Researcher: The target is a PLAT domain-containing protein from Spirurina, possibly just one domain of it.

Target sequence: MVKSPYFGLGIIDCAYSVVVRTSNKENAGTTANIFVQLTDVEGMQTDKVRLKCSISHRKKFQRGHSDLFLLIEQNPLSKLKSLEVWHEKKGDCKPWLLHSVYIIEHMHHILYQFPCHKWLGDDPDDLVIFSFAKKIMLLRHKNQKD

Starting antibody Fv, numbered sequentially along each chain: VH: QVQLQQSGPGLVKPSGTLSLTCAVSGAPVIGRHDWSWVRQSPGRGLEWIGGIDYDGSIYYSPSLKSRVTMSVDQPKNQFSLHLTSVTAADTAVYYCARATSPGLYWGQGTLVTVSS VL: DIQLTQSPSSLSVSVGDRVTITCRASQAVGVLIAWYQQKPGKAPKLLLYAASRRQSGVPSRFSGSGSGTDFTLTISSLQPEDFATYYCQHNDDYAFFGGGTKVEIK

Predicted structure:
């Protein structure tokens, strides 16, 4: 199945978006390749998607920035189970201080928040793994059930 | 290459204090990496004691919190474990480790025996 | 607290055998299970993480599966160097370990 890659045509046909916040700390940013992969409860996965084109900022992964990425050409999964985020250590790319990640599930208008506060990129294949079973889930409509 | 070297006495008297030190080489103790202490005994298996985040924040196992303290010595690039009021049940091999999201990378271990 | 129950507690097996070890969590842990190999007198060594991913340098005969509460470590064809004790671990705010499975020569 081919999803529309075009943002700004009035209709965005992608299952997921990722917001990545780099900590507002000295030297937190990176120029390294950053990848994500989602896995569902049945073991189905997205591709290992490189976060290339930030919609929110011209330069990605700068200190204090929140970068929005569309995960285009990814088939919808069943109930999400895990998110992996890693830093590809090539050459002298700087380590990265990841503040938090957000997953937007467009079909159901759900925003998932994953606090992190960890450095990535000091080890080969350095990564962080998030479980959807233990994450704060933010609803787009701010459901005031209280 | 981050390397861990443990030191400390292998024999402690009952009601005394167990004290161990983990020297870190290849990276600073504060600023990048997270650390942990874990012990292993025949009766309890592997048991997490506590952790130190990259920024120096310290967390303890609830079951040991009343008797344990951990600390960082930045000039010596070391972190340490202190367990008070020890009994024979505290006899174990104690490991320091570098903690990562995938898992732990362990030091060599130190057998500590609590005996008169 | 989360309890991890490993079974069996020990195995007596031969080189070439397929070995299966299970780890059951008392509540759902997603895929946040690591597996360690420990040989006598040595520290545990990280083998698998995120339930199924192999650590760098780990042979392909080691595989893992599972999610939620039930997890499995499999050695497809046991080698002489694989006789060891294997532990599962869940890592979150606190670390929790299984009781171990000792794999011995028959």

Modeller: The structures and effects described here are unverified predictions from a structural model, not measurements.

Researcher: VL Asp92 in CDR-L3 forms a salt bridge with target Lys134. Is binding preserved, improved or reduced following Asp92 to Asn?

Modeller: Predicted to be reduced, so Asp stays. The mutant has no reliable pose, leaving the cause unclear.

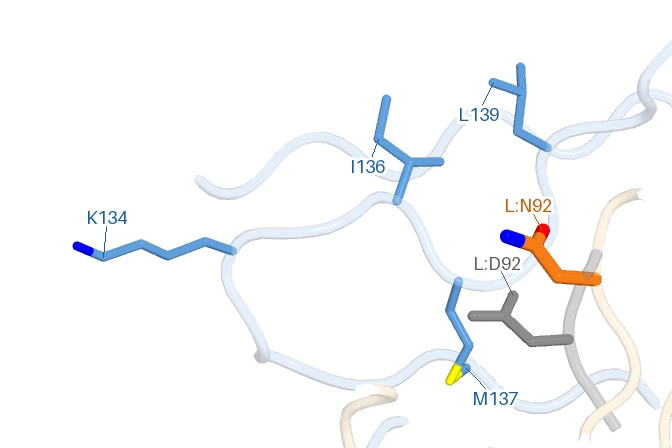
VL Asp92 to Asn near target Lys134, with the old side chain gray, the new one orange and target residues blue. In every panel, a dashed line is a polar contact in that particular model; the discussion ignores those that don't recur across predictions.

Researcher: VL Leu32 in CDR-L1 rests against target Ile129 and Ser131. Is Leu32 to Phe worth it?

Modeller: Probably not; binding is predicted to fall, so Leu remains. The ring may be too bulky, but the pose is too uncertain to tell.

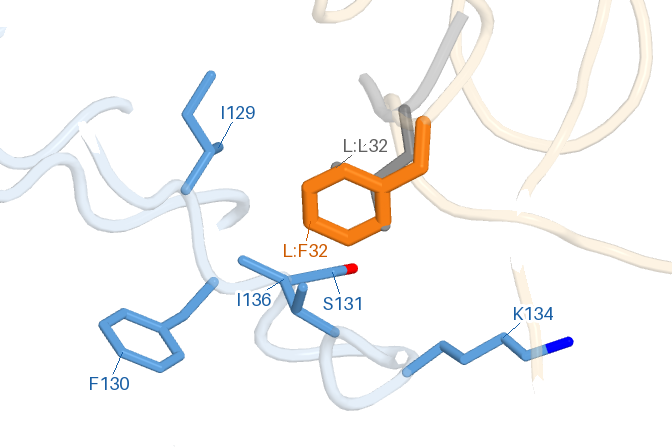
VL Leu32 to Phe near target Ile129 and Ser131.

Researcher: VL Gly30 grazes target Ser131 and Ala133, while VL Arg53 in CDR-L2 hydrogen-bonds to target Gln37 and pairs with Glu84. Which binds more tightly, the starting design or a mutant with Gly30 to Asn and Arg53 to Lys?

Modeller: The mutant, by prediction, and it becomes the working design. Asn30 hydrogen-bonds to the target's Lys81 backbone, while Lys53 keeps the salt bridge and meets target Leu127. The pose shifts too, and neither substitution can take sole credit.

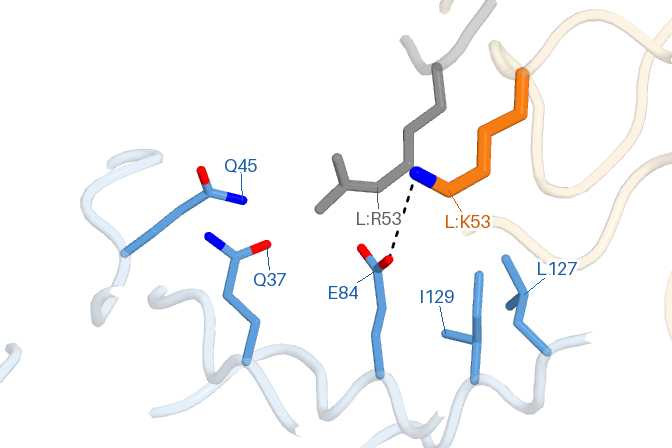
VL Arg53 to Lys near target Gln37, Glu84 and Leu127.

Researcher: VH Pro102 in CDR-H3 lies against target Asp125 and Asp126. What happens to binding following Pro102 to Lys?

Modeller: It is predicted to weaken, so Pro stays. Lys reaches the target's Pro124 backbone and Leu127 but pairs with neither aspartate, perhaps too little return for losing proline's rigidity.

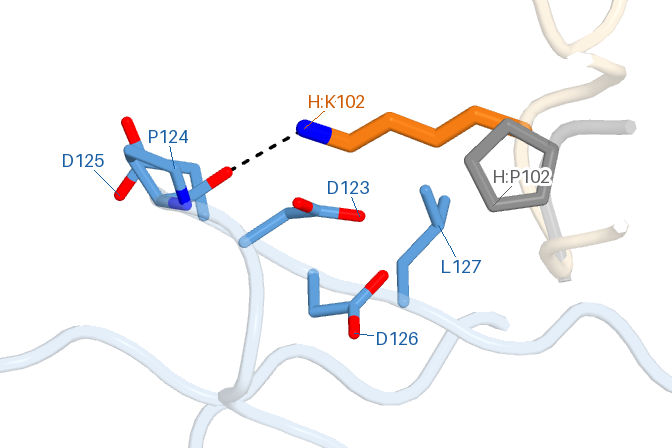
VH Pro102 to Lys beside target Pro124 through Leu127.

Researcher: Next door, VH Ser101 hydrogen-bonds to target Asp126 and the Leu127 backbone. Is Ser101 to Asn worthwhile?

Modeller: Probably, yes. A gain is predicted, and Asn is kept. It holds Asp126, hydrogen-bonds to the target's Trp119 backbone and touches Val128. The longer amide seems suited to bridging these two target segments.

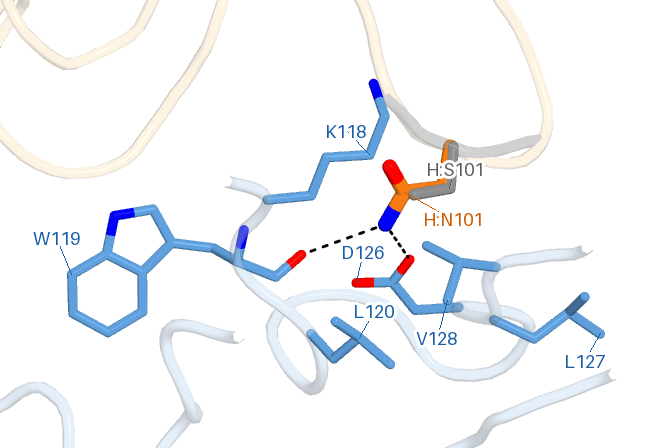
VH Ser101 to Asn among target Trp119, Asp126 and Val128.

Researcher: VH Tyr54 in CDR-H2 covers target Leu97, His117 and Trp119. Which binds more tightly, Tyr54 to Ser or the working design?

Modeller: The working design, by a wide predicted margin. Ser only brushes Trp119, so this largely hydrophobic patch probably needs a broad side chain over it.

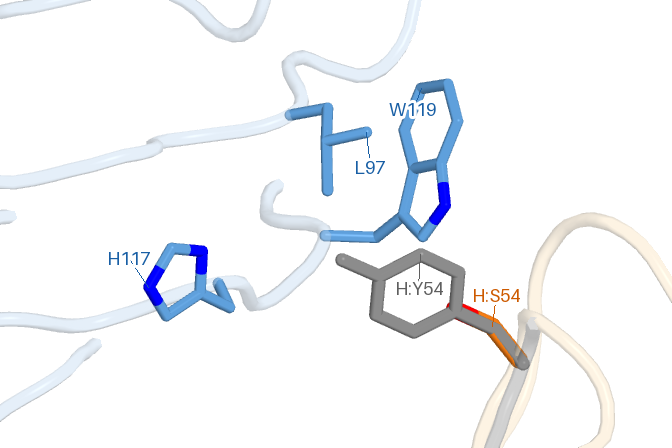
VH Tyr54 to Ser facing target Leu97, His117 and Trp119.

Researcher: VL Tyr49, a framework residue, leans on target Asp125. How does binding respond to Tyr49 to Arg?

Modeller: It is predicted to drop sharply, so Tyr stays. Arg forms a salt bridge with target Asp126, but the pose shifts and VH Asn101 loses both hydrogen bonds. The new pairing apparently comes at CDR-H3's expense.

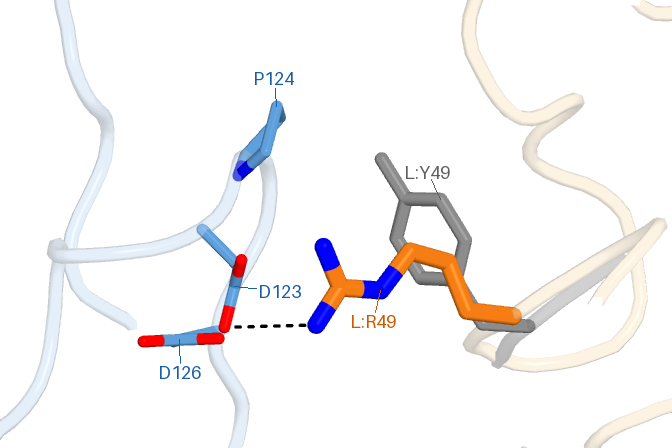
VL Tyr49 to Arg near target Asp126, with the old binder laid onto the new pose.

Researcher: Beside that tyrosine, VL Ala50 hardly reaches target Ile129. Is Tyr49 to Phe with Ala50 to Met worth it?

Modeller: Probably not; weaker binding is expected, and both are dropped. Phe still meets target Asp125 and Met finds Leu127, but the pose moves and CDR-L1 loses contacts with target Lys81 and Ile129. Either substitution could be responsible.

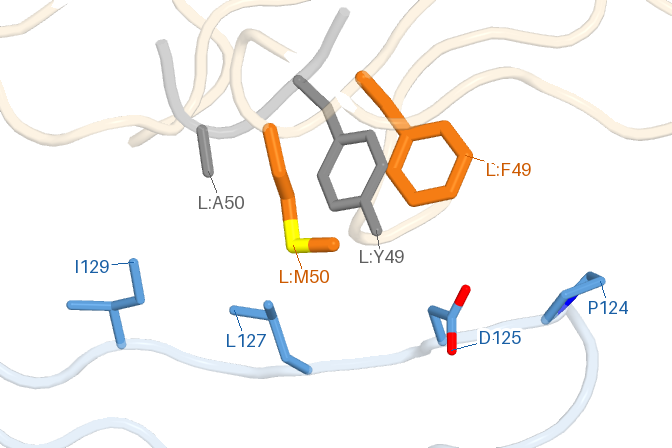
VL Tyr49 to Phe and Ala50 to Met near target Asp125, Leu127 and Ile129.

Researcher: Back to VL Asp92, the partner of target Lys134. Does Asp92 to Phe or the working design bind more tightly?

Modeller: The working design, in the model. Phe nestles against target Leu138 through His141, but contacts elsewhere vanish, including VL Lys53's salt bridge. Accommodating the ring may strain the wider interface.

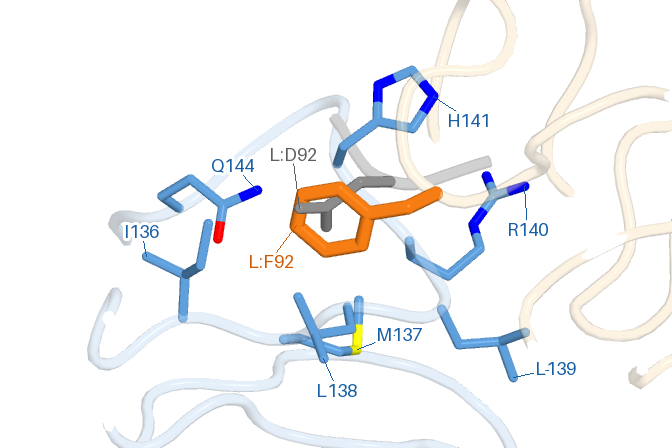
VL Asp92 to Phe near target Leu138 through His141.

Researcher: VH Gly31 in CDR-H1 hydrogen-bonds through its backbone to target Trp119. Is binding preserved, improved or reduced following Gly31 to Arg?

Modeller: Reduced, by prediction, so Gly remains. The hydrogen bond survives, and the contacts don't explain the decline.

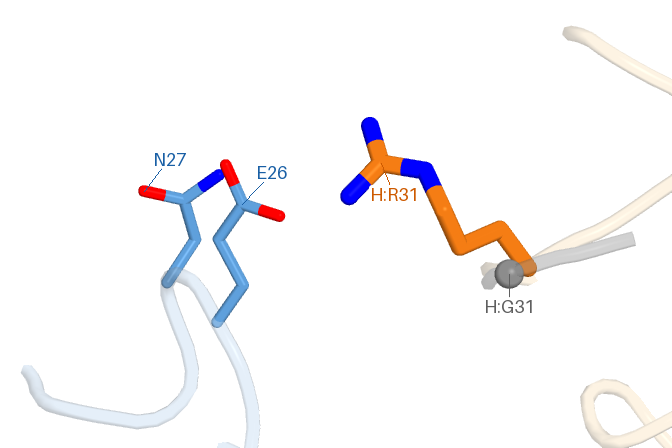
VH Gly31 to Arg near target Glu26 and Asn27.

Researcher: VH Pro102 still touches target Asp125 and Asp126, and VL Asn30 hydrogen-bonds to target Ser131 and the Lys81 backbone. Is combining Pro102 to Lys with Asn30 to Asp worthwhile?

Modeller: Probably, yes. Tighter binding is predicted, and both are adopted. Lys102 hydrogen-bonds to the target's Pro124 backbone, and Asp30 sits against Ser131. Asp might suit the positive charge of nearby Lys81, though no salt bridge appears. Lys102 alone fared worse, but that was without VH Asn101, so the credit can't be divided.

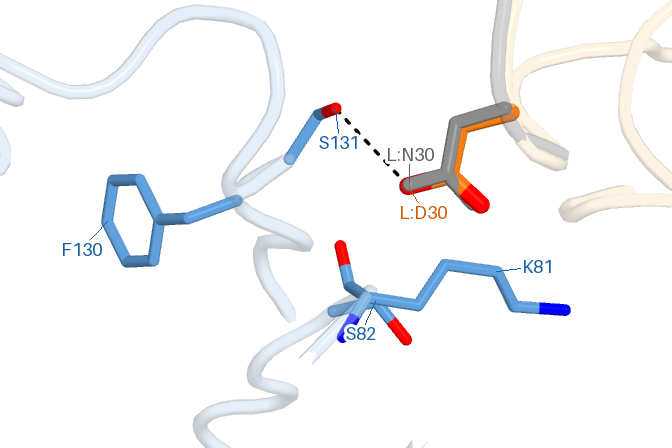
VL Asn30 to Asp near target Lys81 and Ser131.

Researcher: VH Arg32 in CDR-H1 lies against target Pro95 and Trp119 and forms a salt bridge with Asp122. Compare Arg32 to Tyr with the working design: which binds more tightly?

Modeller: The working design is predicted to, by far. Tyr keeps the Pro95 and Trp119 contacts but cannot pair charges, and VH Tyr54 loses target His117. Although VH His33 and Arg98 gain bonds to Asp122, arginine's combination of packing and charge seems hard to replace.

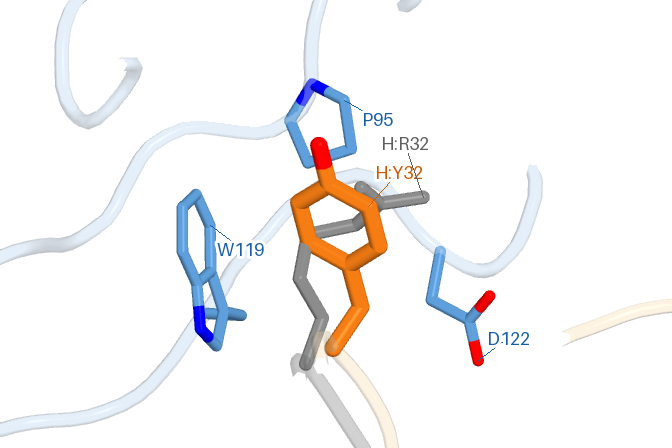
VH Arg32 to Tyr among target Pro95, Trp119 and Asp122.

Researcher: VH Tyr105 in CDR-H3 makes no lasting target contact. What happens to binding following Tyr105 to Ile?

Modeller: It is predicted to improve, and Ile joins the working design. Ile makes no steady contact either, but VH Lys102 gains target Leu127 while VH Asn101 leaves Val128. The effect may be indirect, through loop shape.

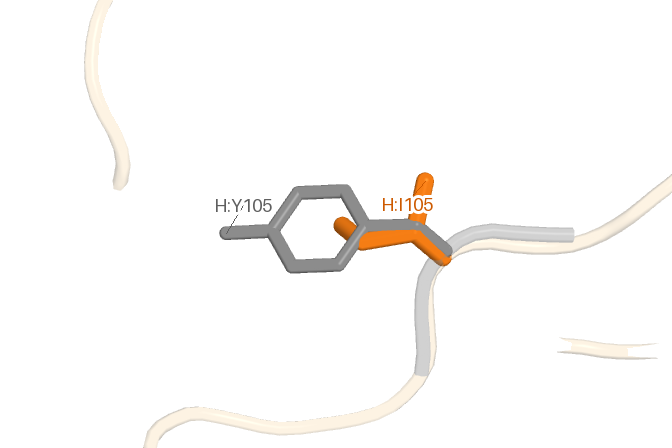
VH Tyr105 to Ile, with no target residue close enough to draw.

Researcher: VL Asp92 still pairs with target Lys134. Is Asp92 to Thr worth it?

Modeller: Not for binding; little change is expected, and Asp stays. The pose shifts and Thr has no steady contact, so that salt bridge looks dispensable here. Its loss alone may not explain the Asn and Phe results.

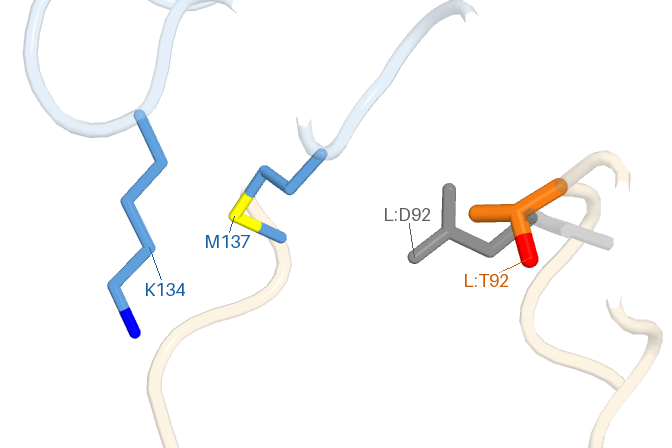
VL Asp92 to Thr near target Lys134 and Met137.

Researcher: In CDR-H3, VH Arg98 forms a salt bridge with target Asp123, and VH Asn101 hydrogen-bonds to target Asp126 and the Trp119 backbone. Which binds more tightly, the working design or Arg98 to Lys with Asn101 to Leu?

Modeller: The working design, according to the prediction. Lys scarcely reaches Asp123, and Leu trades hydrogen bonds for packing against target Lys118, Leu120, Asp126 and Val128. The lost polar contacts probably matter, though the two substitutions can't be separated.

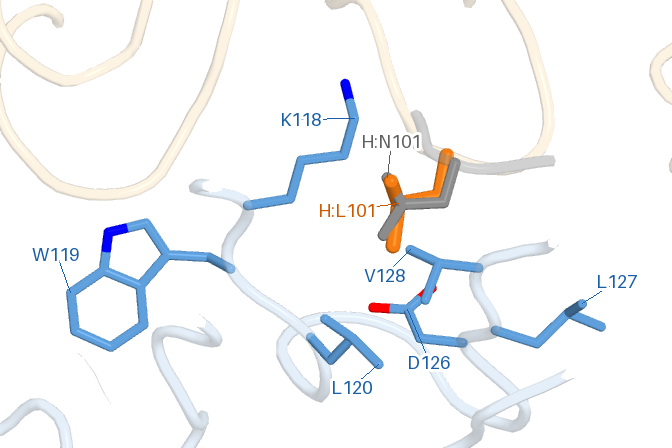
VH Asn101 to Leu among target Lys118, Leu120, Asp126 and Val128.

Researcher: Which design is best overall?

Modeller: The one with VH Asn101, Lys102 and Ile105 and VL Asp30 and Lys53. It is predicted to bind far better than the start, with a confidently modelled interface.

Final sequence: VH: QVQLQQSGPGLVKPSGTLSLTCAVSGAPVIGRHDWSWVRQSPGRGLEWIGGIDYDGSIYYSPSLKSRVTMSVDQPKNQFSLHLTSVTAADTAVYYCARATNKGLIWGQGTLVTVSS VL: DIQLTQSPSSLSVSVGDRVTITCRASQAVDVLIAWYQQKPGKAPKLLLYAASKRQSGVPSRFSGSGSGTDFTLTISSLQPEDFATYYCQHNDDYAFFGGGTKVEIK

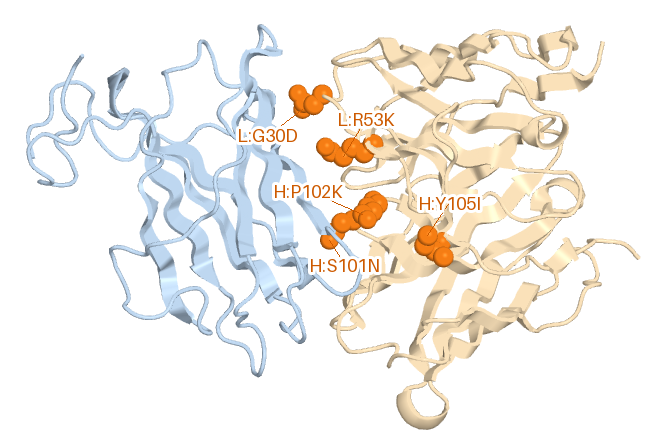
The final complex, with the target pale blue, the binder pale orange and side chains that differ from the start as orange spheres.

Researcher: What does this target want from a binder?

Modeller: The predictions favor an aromatic ring at VH 54 over target Leu97, His117 and Trp119, and polar partners for the target's acidic loop: VH Arg32 for Asp122, VH Asn101 for Asp126 and, less certainly, VH Arg98 for Asp123. Along the target's strands, they favor VL Tyr49 against Leu127, VL Leu32 against Ile129 and a positive charge at VL 53 for Glu84. VH Lys102 and VL Asp30 are supported only as a pair, and VH Ile105 seems to help indirectly.

They disfavor shrinking VH 54 to Ser, replacing VH Arg32 with Tyr, and putting Arg at VL 49 or VH 31 or Phe at VL 32 or 92. Above all, they argue against gaining one new contact at the cost of several established ones.